A tryptophan on a beta strand lies at the heart of this site on a DUF2188 domain-containing protein, surrounded by largely polar strands and loops. The binder is a nanobody (VHH). All structures here are computed, and each change in binding is a prediction model's judgment of the interface rather than a measurement.

Target sequence: MGKNQWVSPRNGKWAVHGEGNSRDTKLFDTRAEAEDFARTIAKNQKSERIVQKRNGQIASKDSYGNDPCPPKDTEH

Starting nanobody: QVQLVEYGGGSVQAGGYLRLSCVASGSTSSILQMGWYRQAPGKERELVASIMDGVIINYADSVKGRFTISRDNAKNTVYLQMNSLKPEDTAVYYCAALARLRDYEQYWGQGTQVTVSS

This is the structural model for those sequences.
């Protein structure tokens, strides 16, 4: 349903774009700012946020399709 | 599954040029990003250039202005035009693809040697 959100390096800056889009949604000076913006979109759309390292490899992937649940009964 | 085969490596003198190509096969419609990495002896593998969703390009600082990445979607091929080559560009160059199958998976080619002599 919602597009996964990418946090990607751009020549000294960081961009957020939706997967499959041909243009960045917004540029940011820091990775942290881009991560926050992408998290807000991914939470709202119940999609994933994928963060890239400066070298383009994936640094993290977080899913917002399901809220973290408290452990119900993971023991015993 | 995605398979990647690199072409175009070789030896050139400094100031010369080479064009690498990488042909993808298999589940190519799932590929989101293709790119080139390189690894010189005794060094870690580093990004050279990548192209995501066919249009979003990232270059390593060391190659900006000299290297150009491009993609031919009809041929499932990514190219690296390498101009103004320097001895420090000597490395094994690997094609990489990031695909979305069940999850995001990274695929690698076998690598092609590029040697730049003074």
């Amino acid at each position: 349903m919602g597009k996964n959100q990418w946090v990607s390096p751009r020549n000294g800056k960081w961009a957020v774009h939706g997967e499959g889009n041909s243009r960045d949604t917004k540029l940011f000076d820091t990775r942290a700012e881009a991560e926050d913006f992408a998290r807000t979109i991914a939470k709202n759309q119940k999609s994933e946020r994928i963060v890239q390292k400066r070298n383009g490899q994936i640094a993290s992937k977080d899913s917002y399709g399901n809220d973290p649940c408290p452990p119900k009964d993971t023991e015993h | 599954q995605v398979q990647l085969v690199e072409y175009g490596g070789g030896s050139v003198q400094a100031g010369g040029y080479l064009r690498l190509s990488c042909v993808a096969s298999g589940s190519t419609s799932s590929i989101l990003q293709m790119g080139w990495y390189r690894q010189a002896p005794g060094k870690e593998r580093e990004l050279v250039a990548s192209i995501m969703d066919g249009v979003i390009i990232n270059y390593a600082d060391s190659v900006k202005g000299r290297f150009t990445i491009s993609r031919d979607n009809a041929k499932n091929t990514v190219y690296l035009q390498m101009n103004s080559l320097k001895p420090e560009d000597t490395a094994v160059y690997y094609c990489a693809a990031l695909a979305r199958l069940r999850d995001y998976e990274q695929y690698w080619g076998q690598g092609t040697q590029v040697t730049v002599s003074s």

Residues are numbered sequentially along each chain, not by an antibody scheme. At the start, target Trp6 meets the binder's Met52 from CDR2 and Leu98 and Tyr104 from CDR3. Target Glu19 touches CDR1's Leu32 and forms a salt bridge with CDR3's Arg100. Each round applies swaps to the parent sequence, the best design so far, and is judged against it.

## Round 1: CDR1 neighbors

Leu32Arg/Gln33Thr is predicted to impair binding severely. In the parent sequence, Leu32 rests against target Glu19 and Gln33 hydrogen-bonds to target Gln52. The model cannot place the variant reliably, so contacts cannot show which swap is responsible.

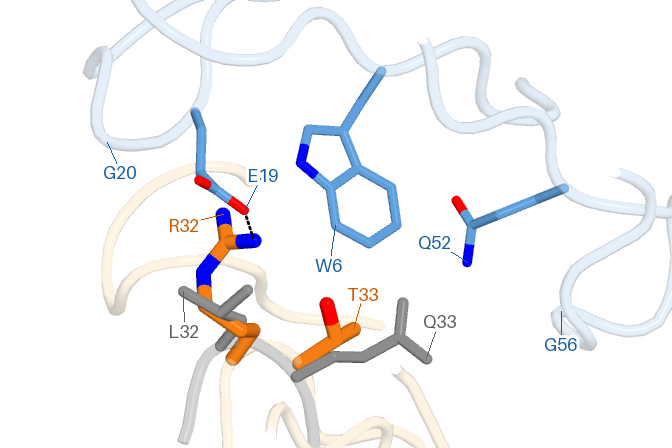
Leu32Arg/Gln33Thr, with old side chains gray, new ones orange, and target residues including Trp6, Glu19 and Gln52 blue. These views use one predicted model apiece and draw its polar contacts as dashes; only those that persist from model to model count as bonds in the text.

## Round 2: An isomer at 56

Ile56Leu is predicted to improve binding and is carried forward. This CDR2 residue keeps its contact with target His17 and adds target Arg23, while the neighboring binder Ile57 gains a backbone hydrogen bond to target Asn11. Moving the side-chain branch outward may let CDR2 settle more snugly.

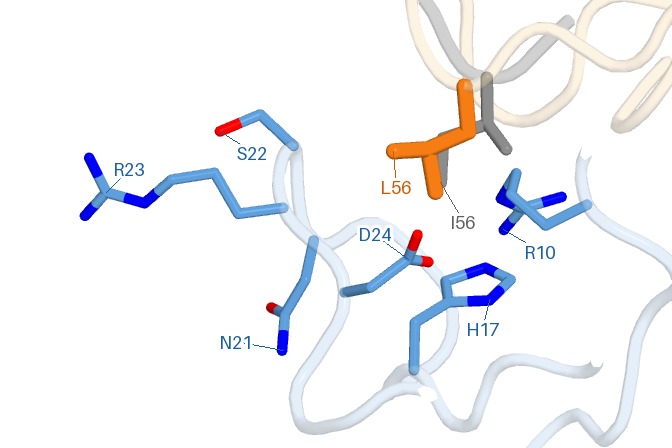
Ile56Leu near target His17 and Arg23.

## Round 3: Two tyrosines

Tyr59Phe/Tyr104Gly is far less likely to bind, by the model, and yields no dependable binding geometry. Binder Tyr59 had a backbone hydrogen bond to target Asn11. Binder Tyr104 had hydrogen-bonded to target Asn4 and Glu19 while covering Trp6, Ile50, Ile58 and Lys61. Deleting that ring is the likelier cause, though it is not tested alone.

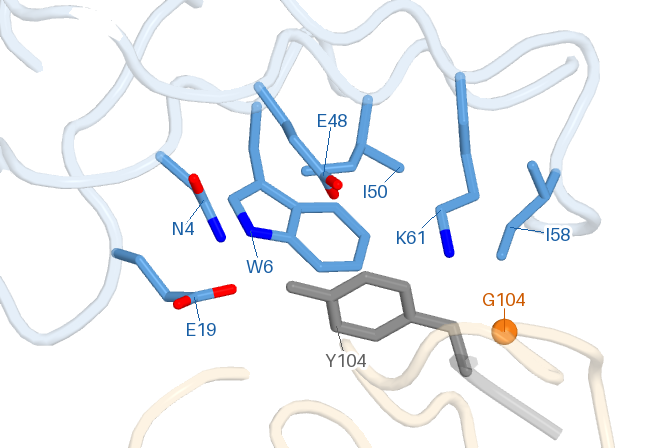
Tyr104Gly among target Asn4, Trp6, Glu19 and Ile50.

## Round 4: Rings at 32 and 56

Leu32Tyr/Leu56Phe is computed to be highly unfavorable. Tyr32 adds a hydrogen bond to target His17, and Phe56 spreads onto target Arg10, Asn21 and Ser22. However, binder Met52 and Asp53 lose their hold on that histidine, suggesting that the larger rings displace their neighbors.

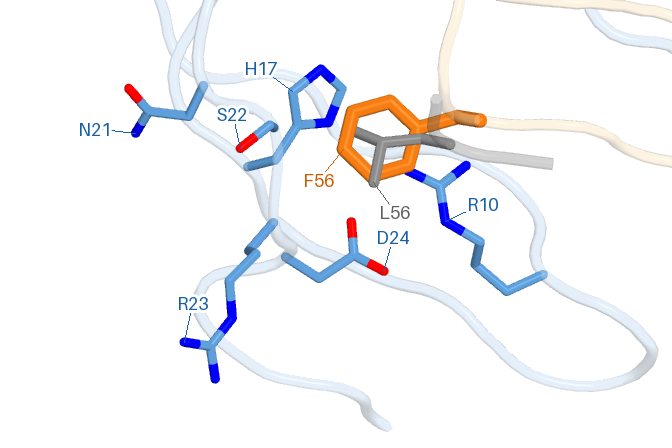
Leu56Phe beside target Arg10, His17 and Arg23.

## Round 5: An acid at 56

With Leu56Asp, predicted binding is sharply reduced. Leucine's packing against target His17 and Arg23 gives way to glancing contact with Arg10 and His17, and CDR2 loses hydrogen bonds to target His17 and Asn11. Despite the nearby arginines, this spot seems to value nonpolar bulk over complementary charge.

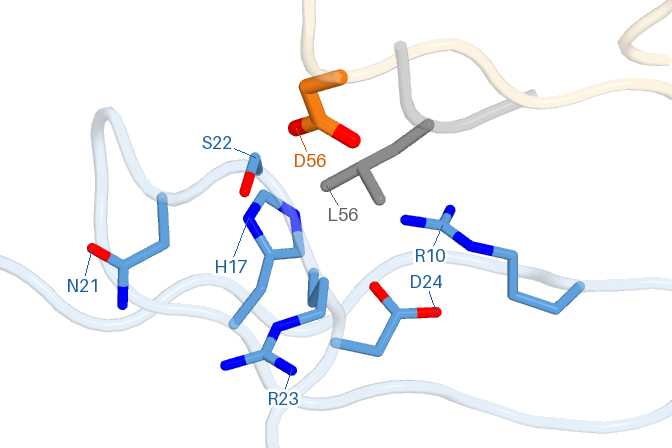
Leu56Asp near target Arg10, His17 and Arg23.

## Round 6: Amide length at 33

Gln33Asn is predicted to weaken binding. The CDR1 hydrogen bond to target Gln52 dwindles to a faint touch, probably because asparagine is one methylene shorter. Binder Ile57 and Asn58 also lose their bonds to target Asn11.

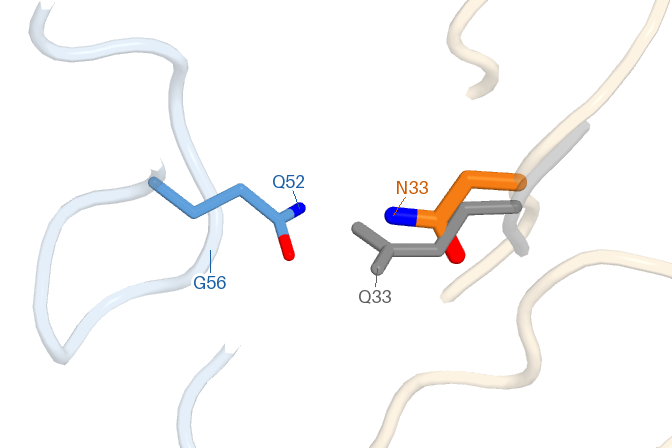
Gln33Asn with target Gln52 and Gly56.

## Round 7: Positions 56 and 104

Leu56Lys/Tyr104Leu greatly reduces predicted binding. Lys56 forms a salt bridge with target Asp24, but leaves His17 and approaches the like-charged Arg10. Leu104 still touches target Trp6 and Ile50, yet lacks the hydroxyl to bond with Asn4 and Glu19. Either swap could be costly.

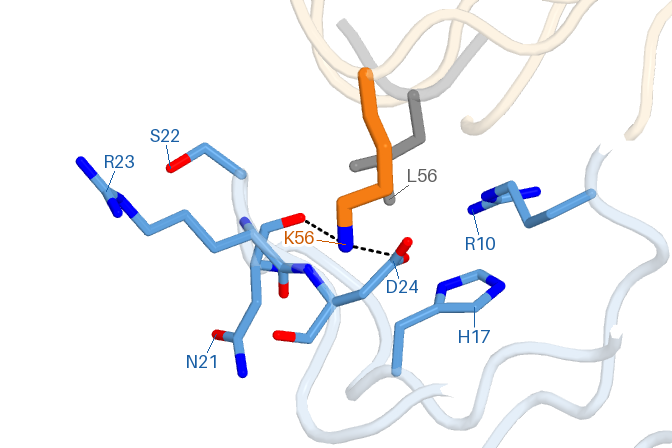
Leu56Lys near target Arg10, Asn21 and Asp24.

## Round 8: CDR2 neighbors

Met52Phe/Asp53Asn is predicted to strengthen binding, and both swaps join the parent sequence. Phe52 keeps methionine's contacts with target Trp6 and His17, rings that may suit an aromatic partner. Asn53 retains the hydrogen bond to the target's Gly20 backbone and trades the one to His17 for one to the Asn21 backbone. Their separate contributions are unknown.

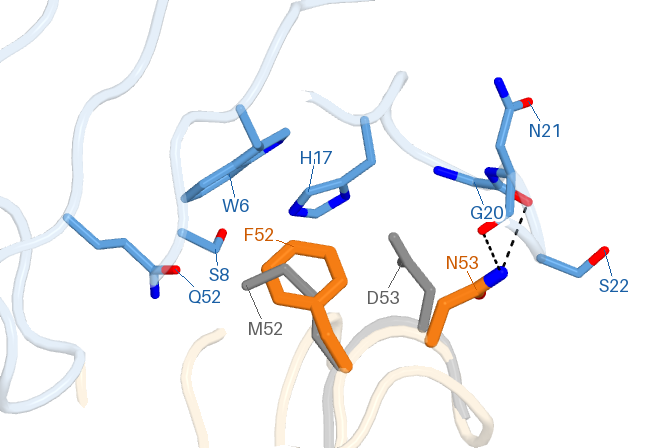
Met52Phe/Asp53Asn with target Trp6, His17, Gly20 and Asn21.

## Round 9: Positions 56 and 103

Leu56Ile/Asp103Ser is much less likely to bind, by the model. Ile56 touches target Ser22 and Arg23 but not His17, and binder residues 57 and 58 lose their bonds to target Asn11, echoing round 2 in reverse. In CDR3, Ser103 gives up the salt bridge to target Lys61.

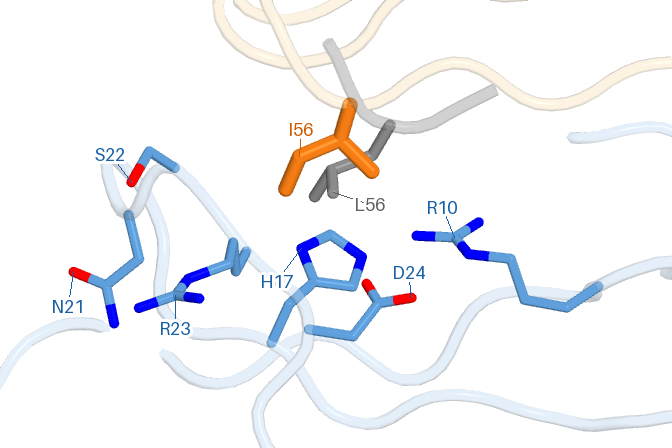
Leu56Ile beside target His17, Ser22 and Arg23.

## Round 10: Positions 57 and 106

Ile57Thr/Gln106Phe is computed to be favorable, and both swaps are kept. Thr57 preserves the backbone bond to target Asn11. In CDR3, where glutamine had no stable partner, Phe106 lies against target Gly56 and Gln57. Glycine leaves its backbone exposed, plausibly offering the ring a flat surface.

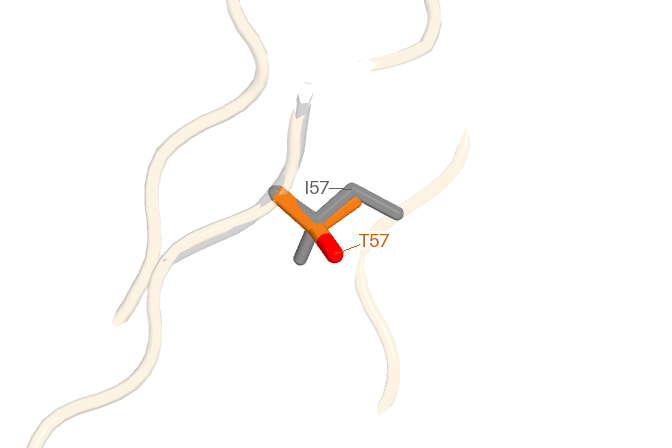
Ile57Thr, with no target residue close enough to draw.

## Round 11: Positions 56 and 106

Leu56Phe/Phe106Gln is predicted to impair binding. Phe56 reaches target Arg10 and Asp24 but leaves His17, while binder Asn53 and Val55 lose packing against the adjoining target loop. Gln106 only grazes target Gln57, so both sites may contribute.

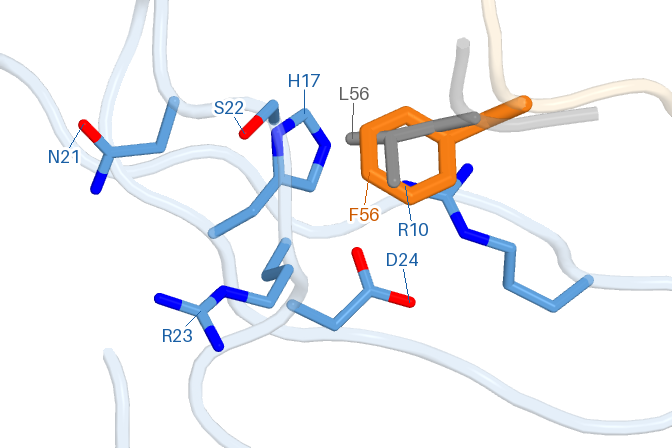
Leu56Phe near target Arg10, His17 and Asp24.

## Round 12: Positions 32 and 103

Predicted binding falls steeply with Leu32Glu/Asp103Phe. Glu32 puts a negative charge beside target Glu19, a likely source of repulsion, and binder Tyr104 stops packing against that residue. Phe103 finds nothing to replace the salt bridge to target Lys61.

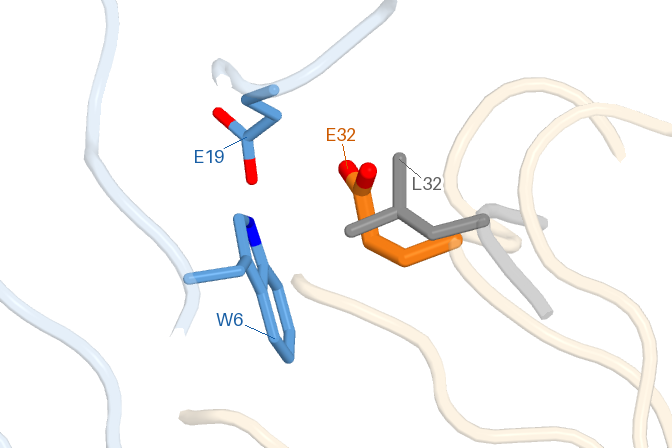
Leu32Glu with target Trp6 and Glu19.

## Round 13: Revisiting 57 and 106

Thr57Leu/Phe106Gln is computed to be unfavorable. Leu57 maintains the backbone bond to target Asn11, whereas Gln106 loses the ring's contact with target Gly56 and Gln57. As in round 11, this hints that Phe106 is useful, without isolating it.

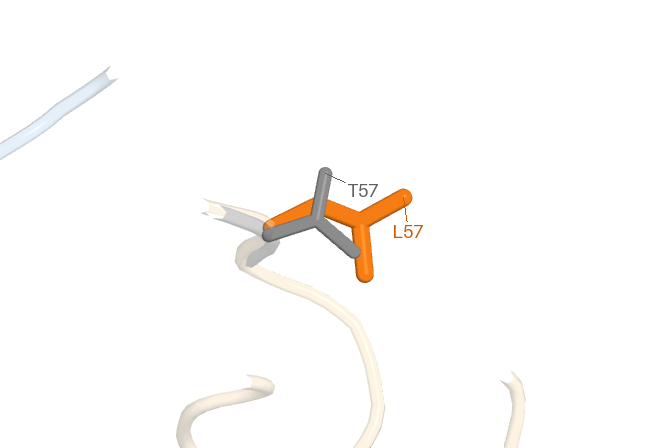
Thr57Leu, with no target residue within drawing range.

## Round 14: Positions 57 and 59

Thr57Ile/Tyr59Asn leaves predicted binding essentially unchanged, and the parent sequence stays. Both CDR2 positions still bond to target Asn11 through the backbone, which probably explains their tolerance of different side chains.

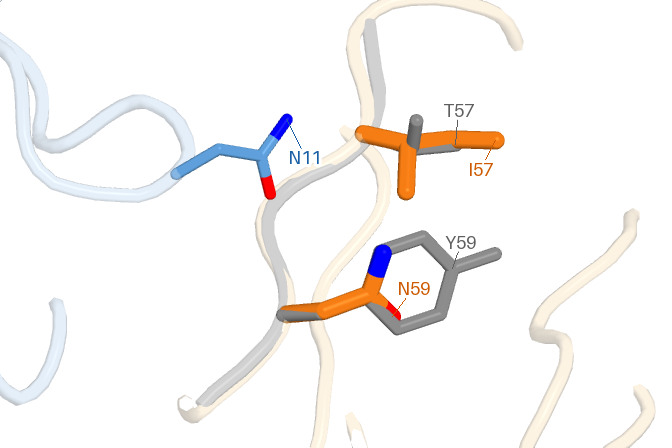
Thr57Ile/Tyr59Asn with target Asn11.

## Round 15: Positions 53 and 104

Asn53Glu/Tyr104Trp is predicted to weaken binding. Glu53 keeps the bond to the target's Gly20 backbone but loses the one to Asn21. Trp104 covers target Trp6 and Ile58 without tyrosine's hydrogen bonds to Asn4 and Glu19, so a larger ring appears to be an incomplete substitute.

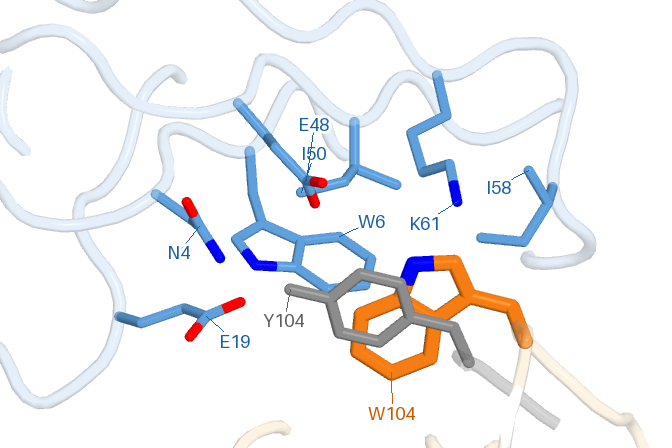
Tyr104Trp among target Asn4, Trp6, Glu19 and Ile58.

## Round 16: An amide at 103

Asp103Gln is computed to be about neutral and is not retained. The salt bridge to target Lys61 disappears at little apparent cost, perhaps because water competes for those charges. Its loss alone is therefore unlikely to explain rounds 9 and 12.

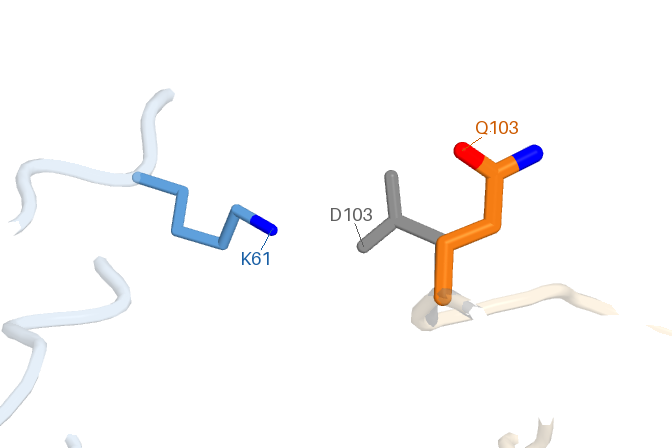
Asp103Gln with target Lys61.

## Round 17: Rings at 32 and 98

Leu32Phe/Leu98Phe is predicted to impair binding heavily. Phe32 loses contact with target Glu19, and CDR3's Phe98 leaves target Trp6 for Gln57 and Ile58. The rings may be too bulky for the spaces the leucines fill.

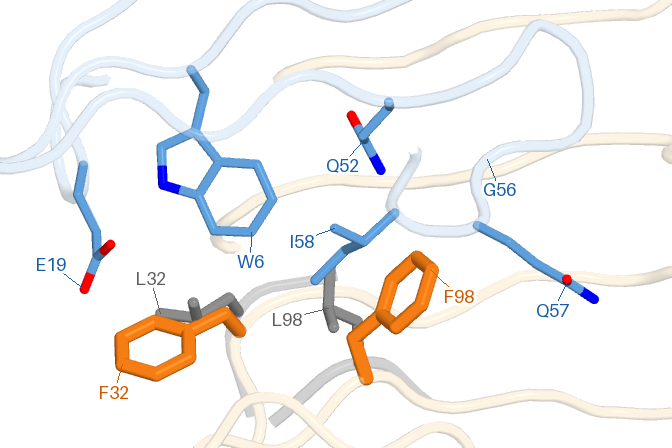
Leu32Phe/Leu98Phe near target Trp6, Glu19, Gln57 and Ile58.

## Round 18: Two arginines

Leu32Arg/Phe106Arg is far less likely to bind, by the model. Arg32 forms a salt bridge with target Glu19, but binder Arg100 loses its own and the nanobody shifts, so the new pairing seems merely to replace the old. Arg106 exchanges ring packing for a hydrogen bond to the target's Gly56 backbone.

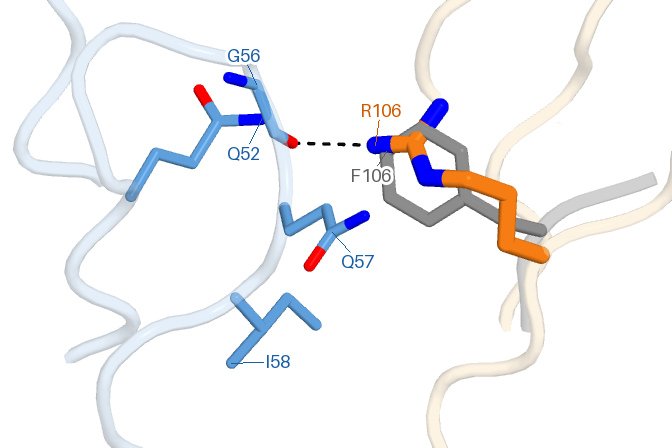
Phe106Arg beside target Gly56 and Gln57.

## Round 19: Rings at 52 and 56

Phe52Tyr/Leu56Trp is computed to be strongly unfavorable. Tyr52 hydrogen-bonds to target His17 but leaves Trp6. Trp56 extends to target Arg10 and Asp24, while binder Asn53, Val55 and Thr57 all lose contacts. As with phenylalanine, a ring at 56 seems to unsettle CDR2.

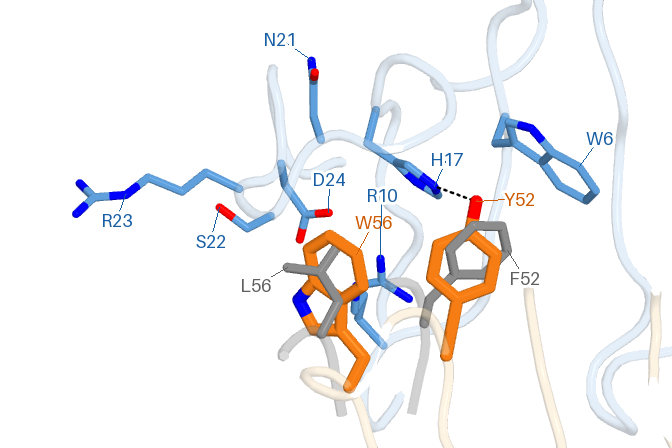
Phe52Tyr/Leu56Trp with target Trp6, Arg10, His17 and Asp24.

## What this target wants

The best design is that of round 10, carrying Met52Phe/Asp53Asn/Ile56Leu/Ile57Thr/Gln106Phe. Its predicted binding is greatly improved over the start, and its interface is modelled with confidence.

Final nanobody: QVQLVEYGGGSVQAGGYLRLSCVASGSTSSILQMGWYRQAPGKERELVASIFNGVLTNYADSVKGRFTISRDNAKNTVYLQMNSLKPEDTAVYYCAALARLRDYEFYWGQGTQVTVSS

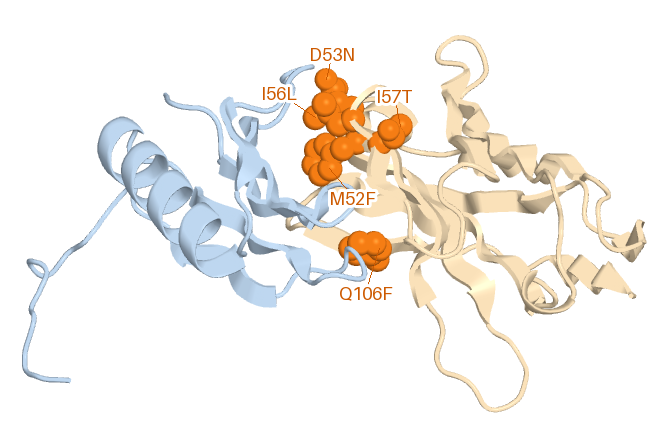
The final complex, with the target pale blue, the binder pale orange and side chains that differ from the start as orange spheres.

The predictions favor a nonpolar cover for target Trp6, supplied by binder Phe52, Leu98 and Tyr104, with the tyrosine also bonding to target Asn4 and Glu19. Beside that glutamate, they favor the binder's uncharged Leu32 and its Arg100 salt bridge. Single swaps give the clearest preferences: leucine at binder position 56, against target His17 and Arg23, and glutamine at binder position 33, long enough to reach target Gln52. Paired swaps support an amide at binder position 53 for the target's Gly20 and Asn21 backbone, and a ring at binder position 106 over target Gly56 and Gln57.

Binder positions 57, 59 and 103 appear to tolerate some change. The predictions disfavor designs with charges or rings at binder positions 32 and 56, or with Tyr104 replaced, and more generally those that gain a new contact by dislodging established ones.